Scientist: The target is a bacterial thioredoxin family protein: MEIKVCGPGCAKCHEAERIVHEAIAESGVQATVEKVTDFNEIAKLGVFSTPAIIIDGQAKCVGKVPSKKDVLGWLK

The starting antibody Fv, numbered sequentially along each chain, is: VH: QVQLVQSGAEVKKPGSSVKVSCKASGGSFRRTNISWVRQAPGQGLEWMGGIILIVDEANYAQKFQGRVTITADESTSTAYMELSSLRSEDTAVYYCARNGDGIFGLAFWGQGTLVTVSS VL: DIQMTQSPSSLSASVGDRVTITCRASQSVHKFLNWYQQKPGKAPKLLIYAADRLQSGVPSRFSGSGSGTDFTLTISSLQPEDFATYYCQQHQDGISTFGQGTKVEIK

Predicted starting complex, target first:
């Protein structure tokens, strides 16, 4: 499972990244987490607001911090 | 080419609702953000809300929370904005707009829909 | 919502002048900042996106700079067709905001 956490390093982006890592640890799912901060790379993913969470190429959350419950649901 | 065509002008009474449509053609509908922006006579641009189609999520400016509803129908490539409890100060031109493909800005704008609220 | 403050609200300039318009955000929007031109009776036109990228078909006399909270639109040599109202817009998170606009008038 490949997870991308997109954002240029704002406070919400850091919070989103922290929640993703907590959910991975809680679920025990094998996942790689990539932090995407480069403006050009974010736009290529079709994301126009941050933070954004992309799991296996599918956008799950854009422009807000997800709840841990939401992330746990996406990891299943 | 991308075009956004909006429904026609409307005259409404205070307390009623209006629903404006925005039909998109050309380009990918699902991979876009659609914004609704209004402009009262002689005033600036005011973002009301938008829908992020790739996650089917609408967001609203605080001023309009509870009065505006933004939806989309992917099968017809049409976005909708409904504004309820209309007052005279809601008289404005209402625009839909979307981002360009891979472009962060609102590159494509509808022609605008004049909504007039009067007794 | 993030507040966007443009300065000045209006200005008068002559053809050939260098014109600078600023936009300040109440909190960082990084580079999620766009500039638009609007002429009376018309929809806005995108000029600059991502703070400093020129939209296709926009003359090179337009440029943008800045990141975070402070942004500038520059017209290096004002032309007759540039008399219009200019708006900045942030879209850092799912809630967007326009500045109040800057009217550029011919002197």

Colleague: Every structure and binding outcome here is predicted rather than measured.

Scientist: What does Ile103Gln do in CDR-H3 of the heavy chain (HC)?

Colleague: It ranks worse than the start. Both side chains only graze the target's Phe48, so the contacts don't explain the drop.

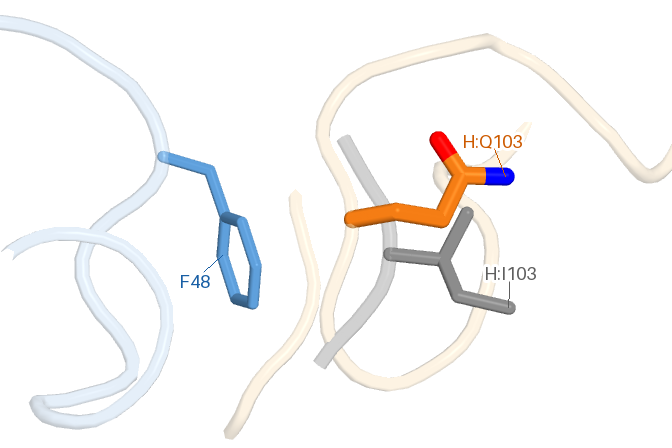
HC Ile103Gln beside target Phe48, with the old side chain gray, the new one orange and the target blue. In every panel, a dashed line is a polar contact in that particular model; a bond that most other predictions lack is treated as absent in the text.

Scientist: What about HC Arg31Lys/Asn99Ile?

Colleague: The pair is a predicted loss. HC Arg31, in CDR-H1, brushes target Leu45, Gly46 and Phe48, while HC Asn99, in CDR-H3, rests against Phe48. Neither replacement keeps a steady contact, and either could be responsible.

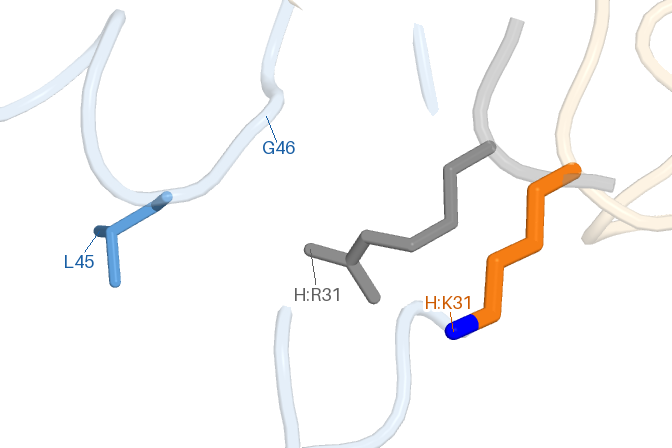
HC Arg31Lys with target Leu45 and Gly46.

Scientist: And Phe32Arg in CDR-L1 of the light chain (LC)?

Colleague: It ranks far worse, with no reliable binding pose. The original ring lies against target Pro8, Phe39 and Thr50, a largely nonpolar patch that probably suits a flexible, charged side chain poorly.

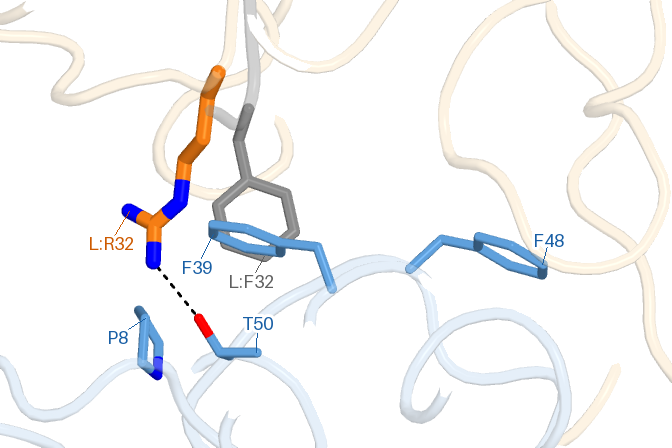
LC Phe32Arg with target Pro8, Phe39, Phe48 and Thr50.

Scientist: How does HC Phe104Tyr with LC Gly94Trp fare?

Colleague: That is a large predicted loss, and the complex cannot be placed with confidence. In the start, HC Phe104 contacts target Phe39, Ala43 and Phe48, and LC Gly94, in CDR-L3, skims Ser49 and Gly63. Added bulk may be the trouble, but this variant cannot say at which position.

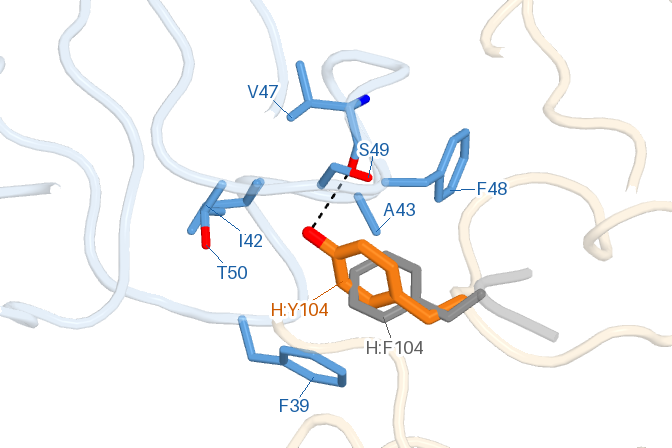
HC Phe104Tyr with target Phe39, Ala43 and Phe48.

Scientist: What of HC Gly102Ala with LC Gly94Arg?

Colleague: It ranks about level, so the start remains the best design so far. HC Ala102 only grazes the target helix at Asn40, Ala43 and Lys44. LC Arg94 gains packing on target Gly63 and Lys64, but repulsion from that lysine may cancel the benefit.

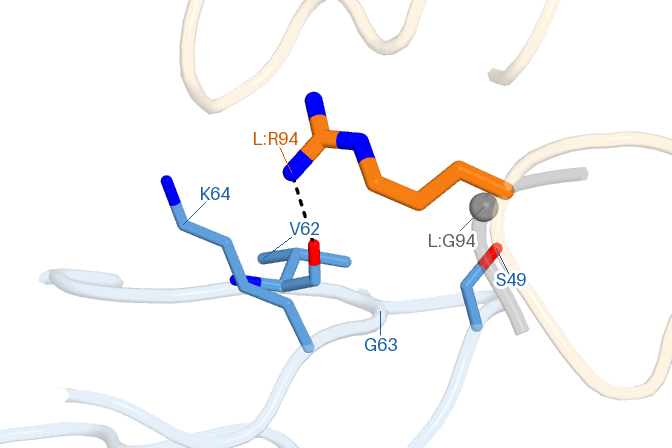
LC Gly94Arg with target Ser49, Gly63 and Lys64.

Scientist: Does HC Ile103Leu matter?

Colleague: It is predicted to weaken binding. Leucine makes only glancing contact with target Ala43 and Phe48, and LC His91 loses its hydrogen bond to the Phe48 backbone. Isoleucine's branching near the backbone may help shape CDR-H3.

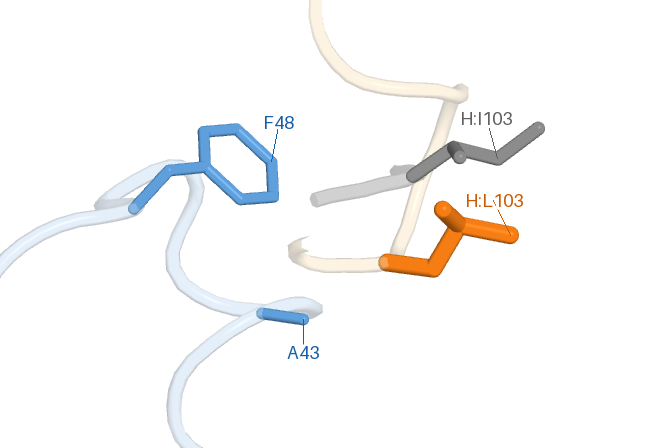
HC Ile103Leu with target Ala43 and Phe48.

Scientist: What happens with LC Arg53Lys, in CDR-L2?

Colleague: The ranking hardly moves, and arginine stays. Its hydrogen bond to target Asn40 gives way to a faint touch, while LC Asp93 gains a backbone bond to Ser49. The Asn40 bond appears dispensable.

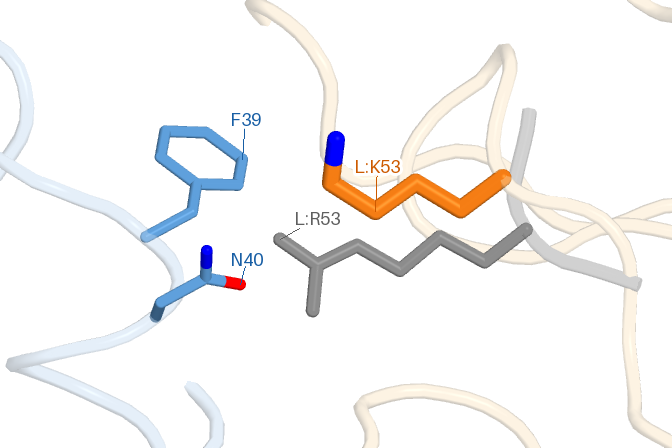
LC Arg53Lys with target Phe39 and Asn40.

Scientist: And LC Asp93Glu?

Colleague: It is predicted to leave binding about unchanged and is not kept. Both acids form a salt bridge with target Lys12. The longer one also packs against it, but LC Gln92 loses its backbone bond with Thr50.

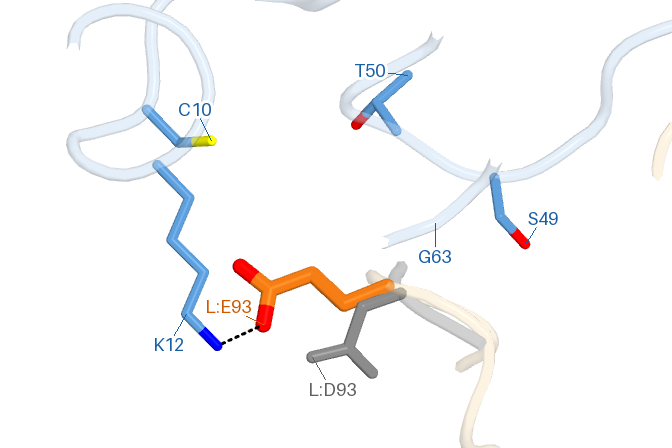
LC Asp93Glu with target Lys12 and Thr50.

Scientist: How about LC Gln92Ile/Gly94Ala?

Colleague: This is a predicted gain and becomes the best design so far. LC Ile92 gives up glutamine's side-chain hydrogen bond but holds target Thr50 through two bonds from its backbone. LC Ala94 now sits against target Gly63 and bonds with it, backbone to backbone. CDR-L3 seems better seated, though this variant cannot divide the credit.

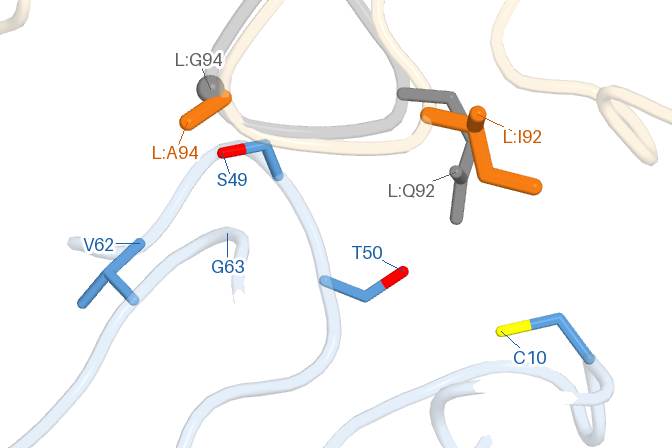
LC Gln92Ile/Gly94Ala with target Ser49, Thr50 and Gly63.

Scientist: What does LC Ala94Gly alone do to that design?

Colleague: It ranks worse, so alanine stays. The backbone bond with target Gly63 survives, but the packing there goes, as does HC Val55's contact with Lys60. The methyl group probably fills a small gap and steadies the loop.

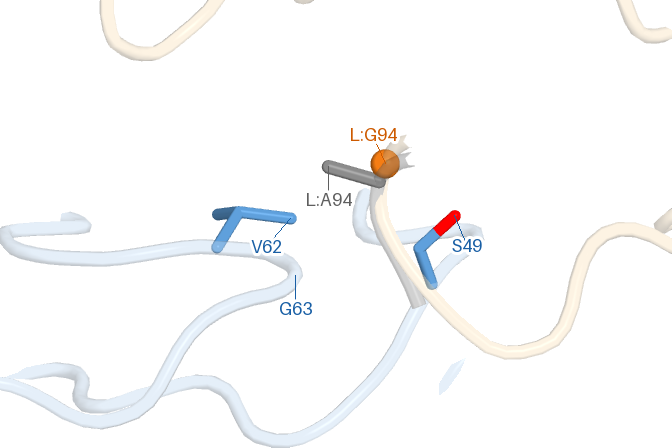
LC Ala94Gly with target Ser49, Val62 and Gly63.

Scientist: What about HC Val55Tyr, in CDR-H2?

Colleague: It is predicted to weaken binding sharply, leaving no dependable pose. Valine nestles against Ala59, Lys60 and Val62 on a target strand, where there may be no room for a ring.

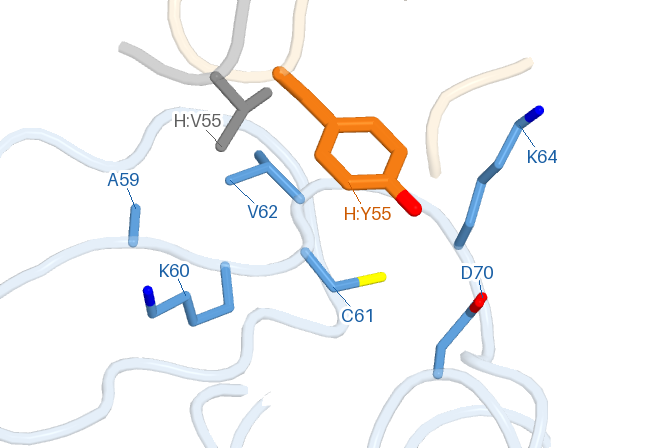
HC Val55Tyr with target Ala59, Lys60 and Val62.

Scientist: And HC Phe104Tyr by itself?

Colleague: It is predicted to strengthen binding and is carried forward. The ring loses contact with target Ile42 but keeps Phe39, Ala43 and Phe48, and its hydroxyl hydrogen-bonds to the backbone of Phe39 and Ala43. That points to LC Trp94 as the problem in the earlier pairing, although CDR-L3 has changed since.

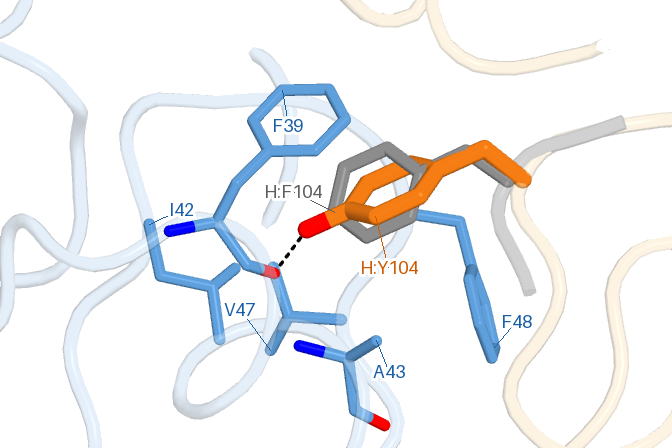
HC Phe104Tyr with target Phe39, Ile42, Ala43 and Phe48.

Scientist: How does LC Phe32Tyr/Ala94Gly compare?

Colleague: It ranks worse than the best design so far. LC Tyr32 covers target Pro8, Phe39 and Thr50 as phenylalanine does, while LC Gly94 again loses the packing on Gly63. Glycine is the likelier cause, since it is also unfavorable alone.

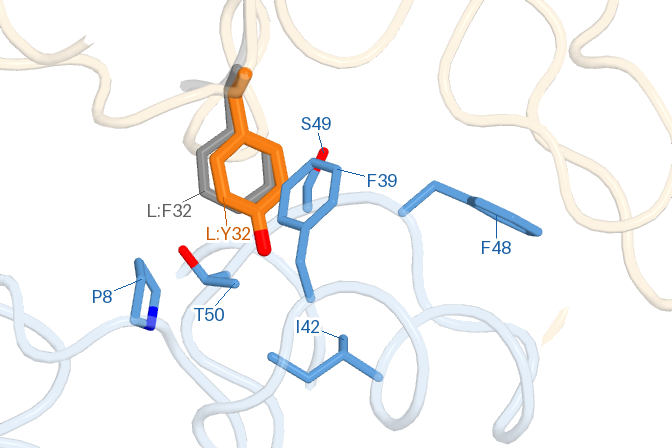
LC Phe32Tyr with target Pro8, Phe39 and Thr50.

Scientist: What about HC Ile103Ala/Tyr104Phe?

Colleague: The result is a predicted loss. Removing the hydroxyl removes both hydrogen bonds to the target helix, which probably accounts for some of it. HC Ala103 grazes Phe48 much as isoleucine does, and its share is unknown.

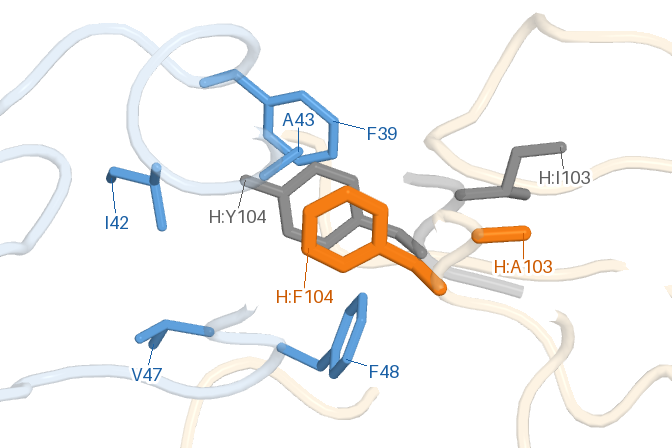
HC Ile103Ala/Tyr104Phe with target Phe39, Ala43 and Phe48.

Scientist: And HC Asn33Asp/Gly102Phe?

Colleague: It ranks better and becomes the best design so far. HC Asp33, in CDR-H1, packs against target Phe48, which asparagine only brushes. HC Phe102 reaches target Lys44, whose long aliphatic stem can support a ring. The extra packing plausibly outweighs two CDR-L3 backbone bonds lost at Ser49, but neither substitution is tested alone.

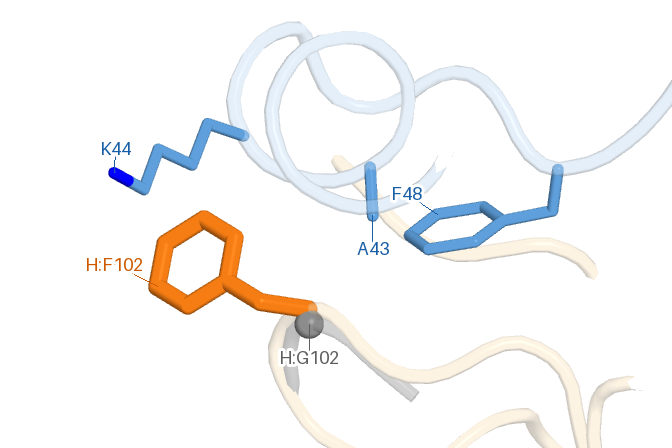
HC Gly102Phe with target Ala43, Lys44 and Phe48.

Scientist: What does LC Phe32Tyr do without a second substitution?

Colleague: It ranks about the same, so phenylalanine stays. The ring meets the same three target residues and the hydroxyl finds no partner, which supports blaming LC Gly94 for the earlier pair's loss.

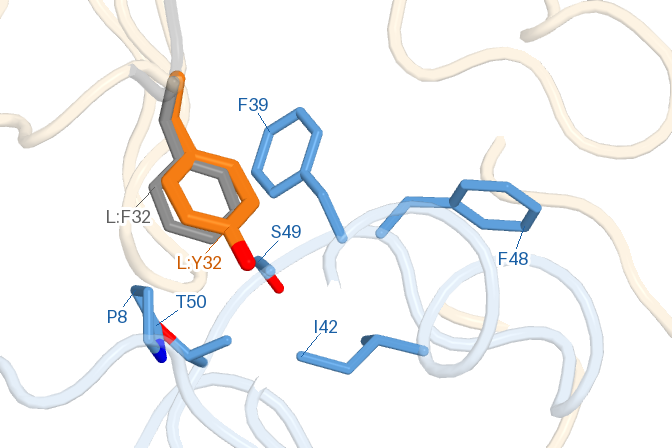
LC Phe32Tyr with target Pro8, Phe39 and Thr50.

Scientist: How does HC Ile52Val/Tyr104Asn turn out?

Colleague: Together they are predicted to weaken binding. HC Val52, in CDR-H2, still contacts target Val62. HC Asn104 keeps only Phe39, losing Ala43, Phe48 and both hydrogen bonds. Asparagine is probably too short, though the valine could also contribute.

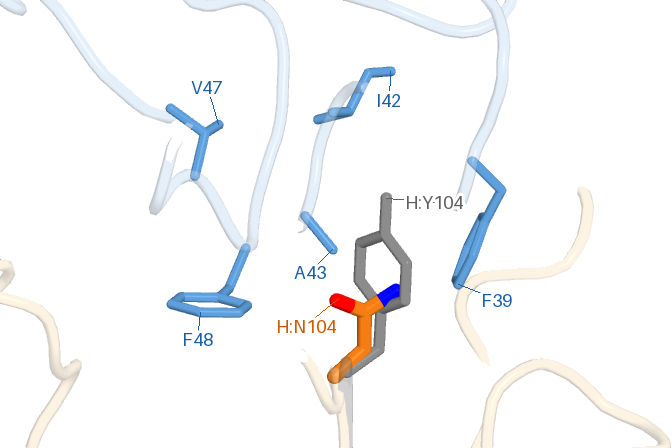
HC Tyr104Asn with target Phe39, Ala43 and Phe48.

Scientist: And LC His91Leu, in CDR-L3?

Colleague: It ranks far worse. Histidine hydrogen-bonds to the backbone of target Phe48, which leucine's side chain cannot do. HC Tyr104 also loses its bond to Ala43, and new CDR-L3 backbone bonds to Ser49 do not compensate. Histidine appears to anchor this region.

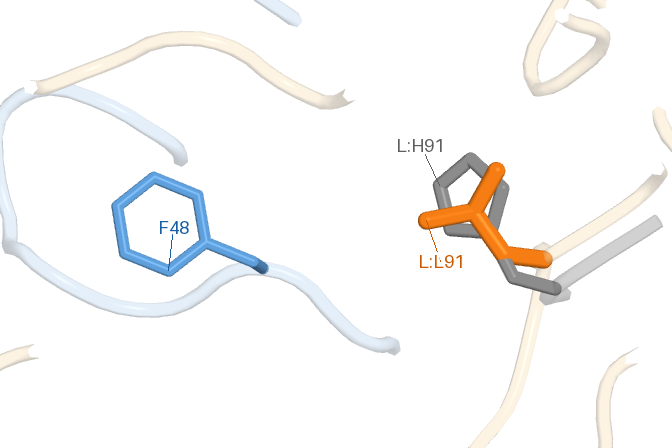
LC His91Leu with target Phe48.

Scientist: Which design is best overall?

Colleague: The one with HC Asn33Asp/Gly102Phe/Phe104Tyr and LC Gln92Ile/Gly94Ala. It ranks far better than the start and has a confidently predicted interface.

Its sequence is: VH: QVQLVQSGAEVKKPGSSVKVSCKASGGSFRRTDISWVRQAPGQGLEWMGGIILIVDEANYAQKFQGRVTITADESTSTAYMELSSLRSEDTAVYYCARNGDFIYGLAFWGQGTLVTVSS VL: DIQMTQSPSSLSASVGDRVTITCRASQSVHKFLNWYQQKPGKAPKLLIYAADRLQSGVPSRFSGSGSGTDFTLTISSLQPEDFATYYCQQHIDAISTFGQGTKVEIK

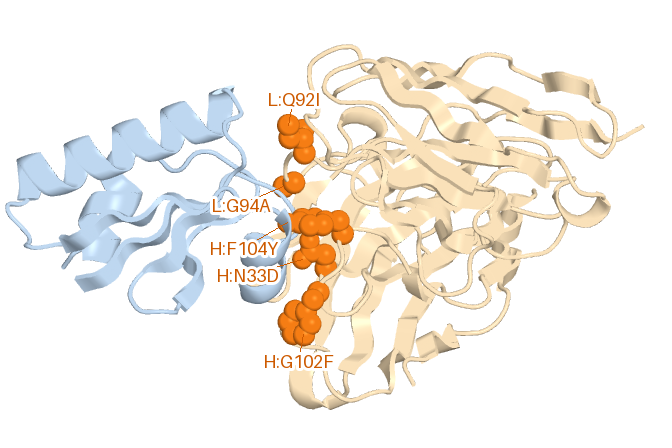
The final complex, with the target pale blue, the binder pale orange and side chains that differ from the start as orange spheres.

Scientist: So what does this target want from a binder?

Colleague: The predictions favor aromatic rings around target Phe39: phenylalanine or tyrosine at LC 32, and tyrosine at HC 104, where the hydroxyl reaches the helix backbone. Target Phe48 takes a backbone bond from LC His91 and packing from HC Asn99 and Asp33, the latter favored together with HC Phe102 against Lys44.

They also favor CDR-L3 backbone bonds to target Thr50 and Gly63, with alanine at LC 94, compact nonpolar residues in CDR-H2 against the Ala59 to Val62 strand, and isoleucine at HC 103. Either acid at LC 93 pairs with target Lys12, and HC Glu57, never varied, pairs with Lys64.

They disfavor arginine at LC 32, leucine at LC 91, a bulky ring at HC 55, glycine or probably tryptophan at LC 94, and trimming HC Tyr104.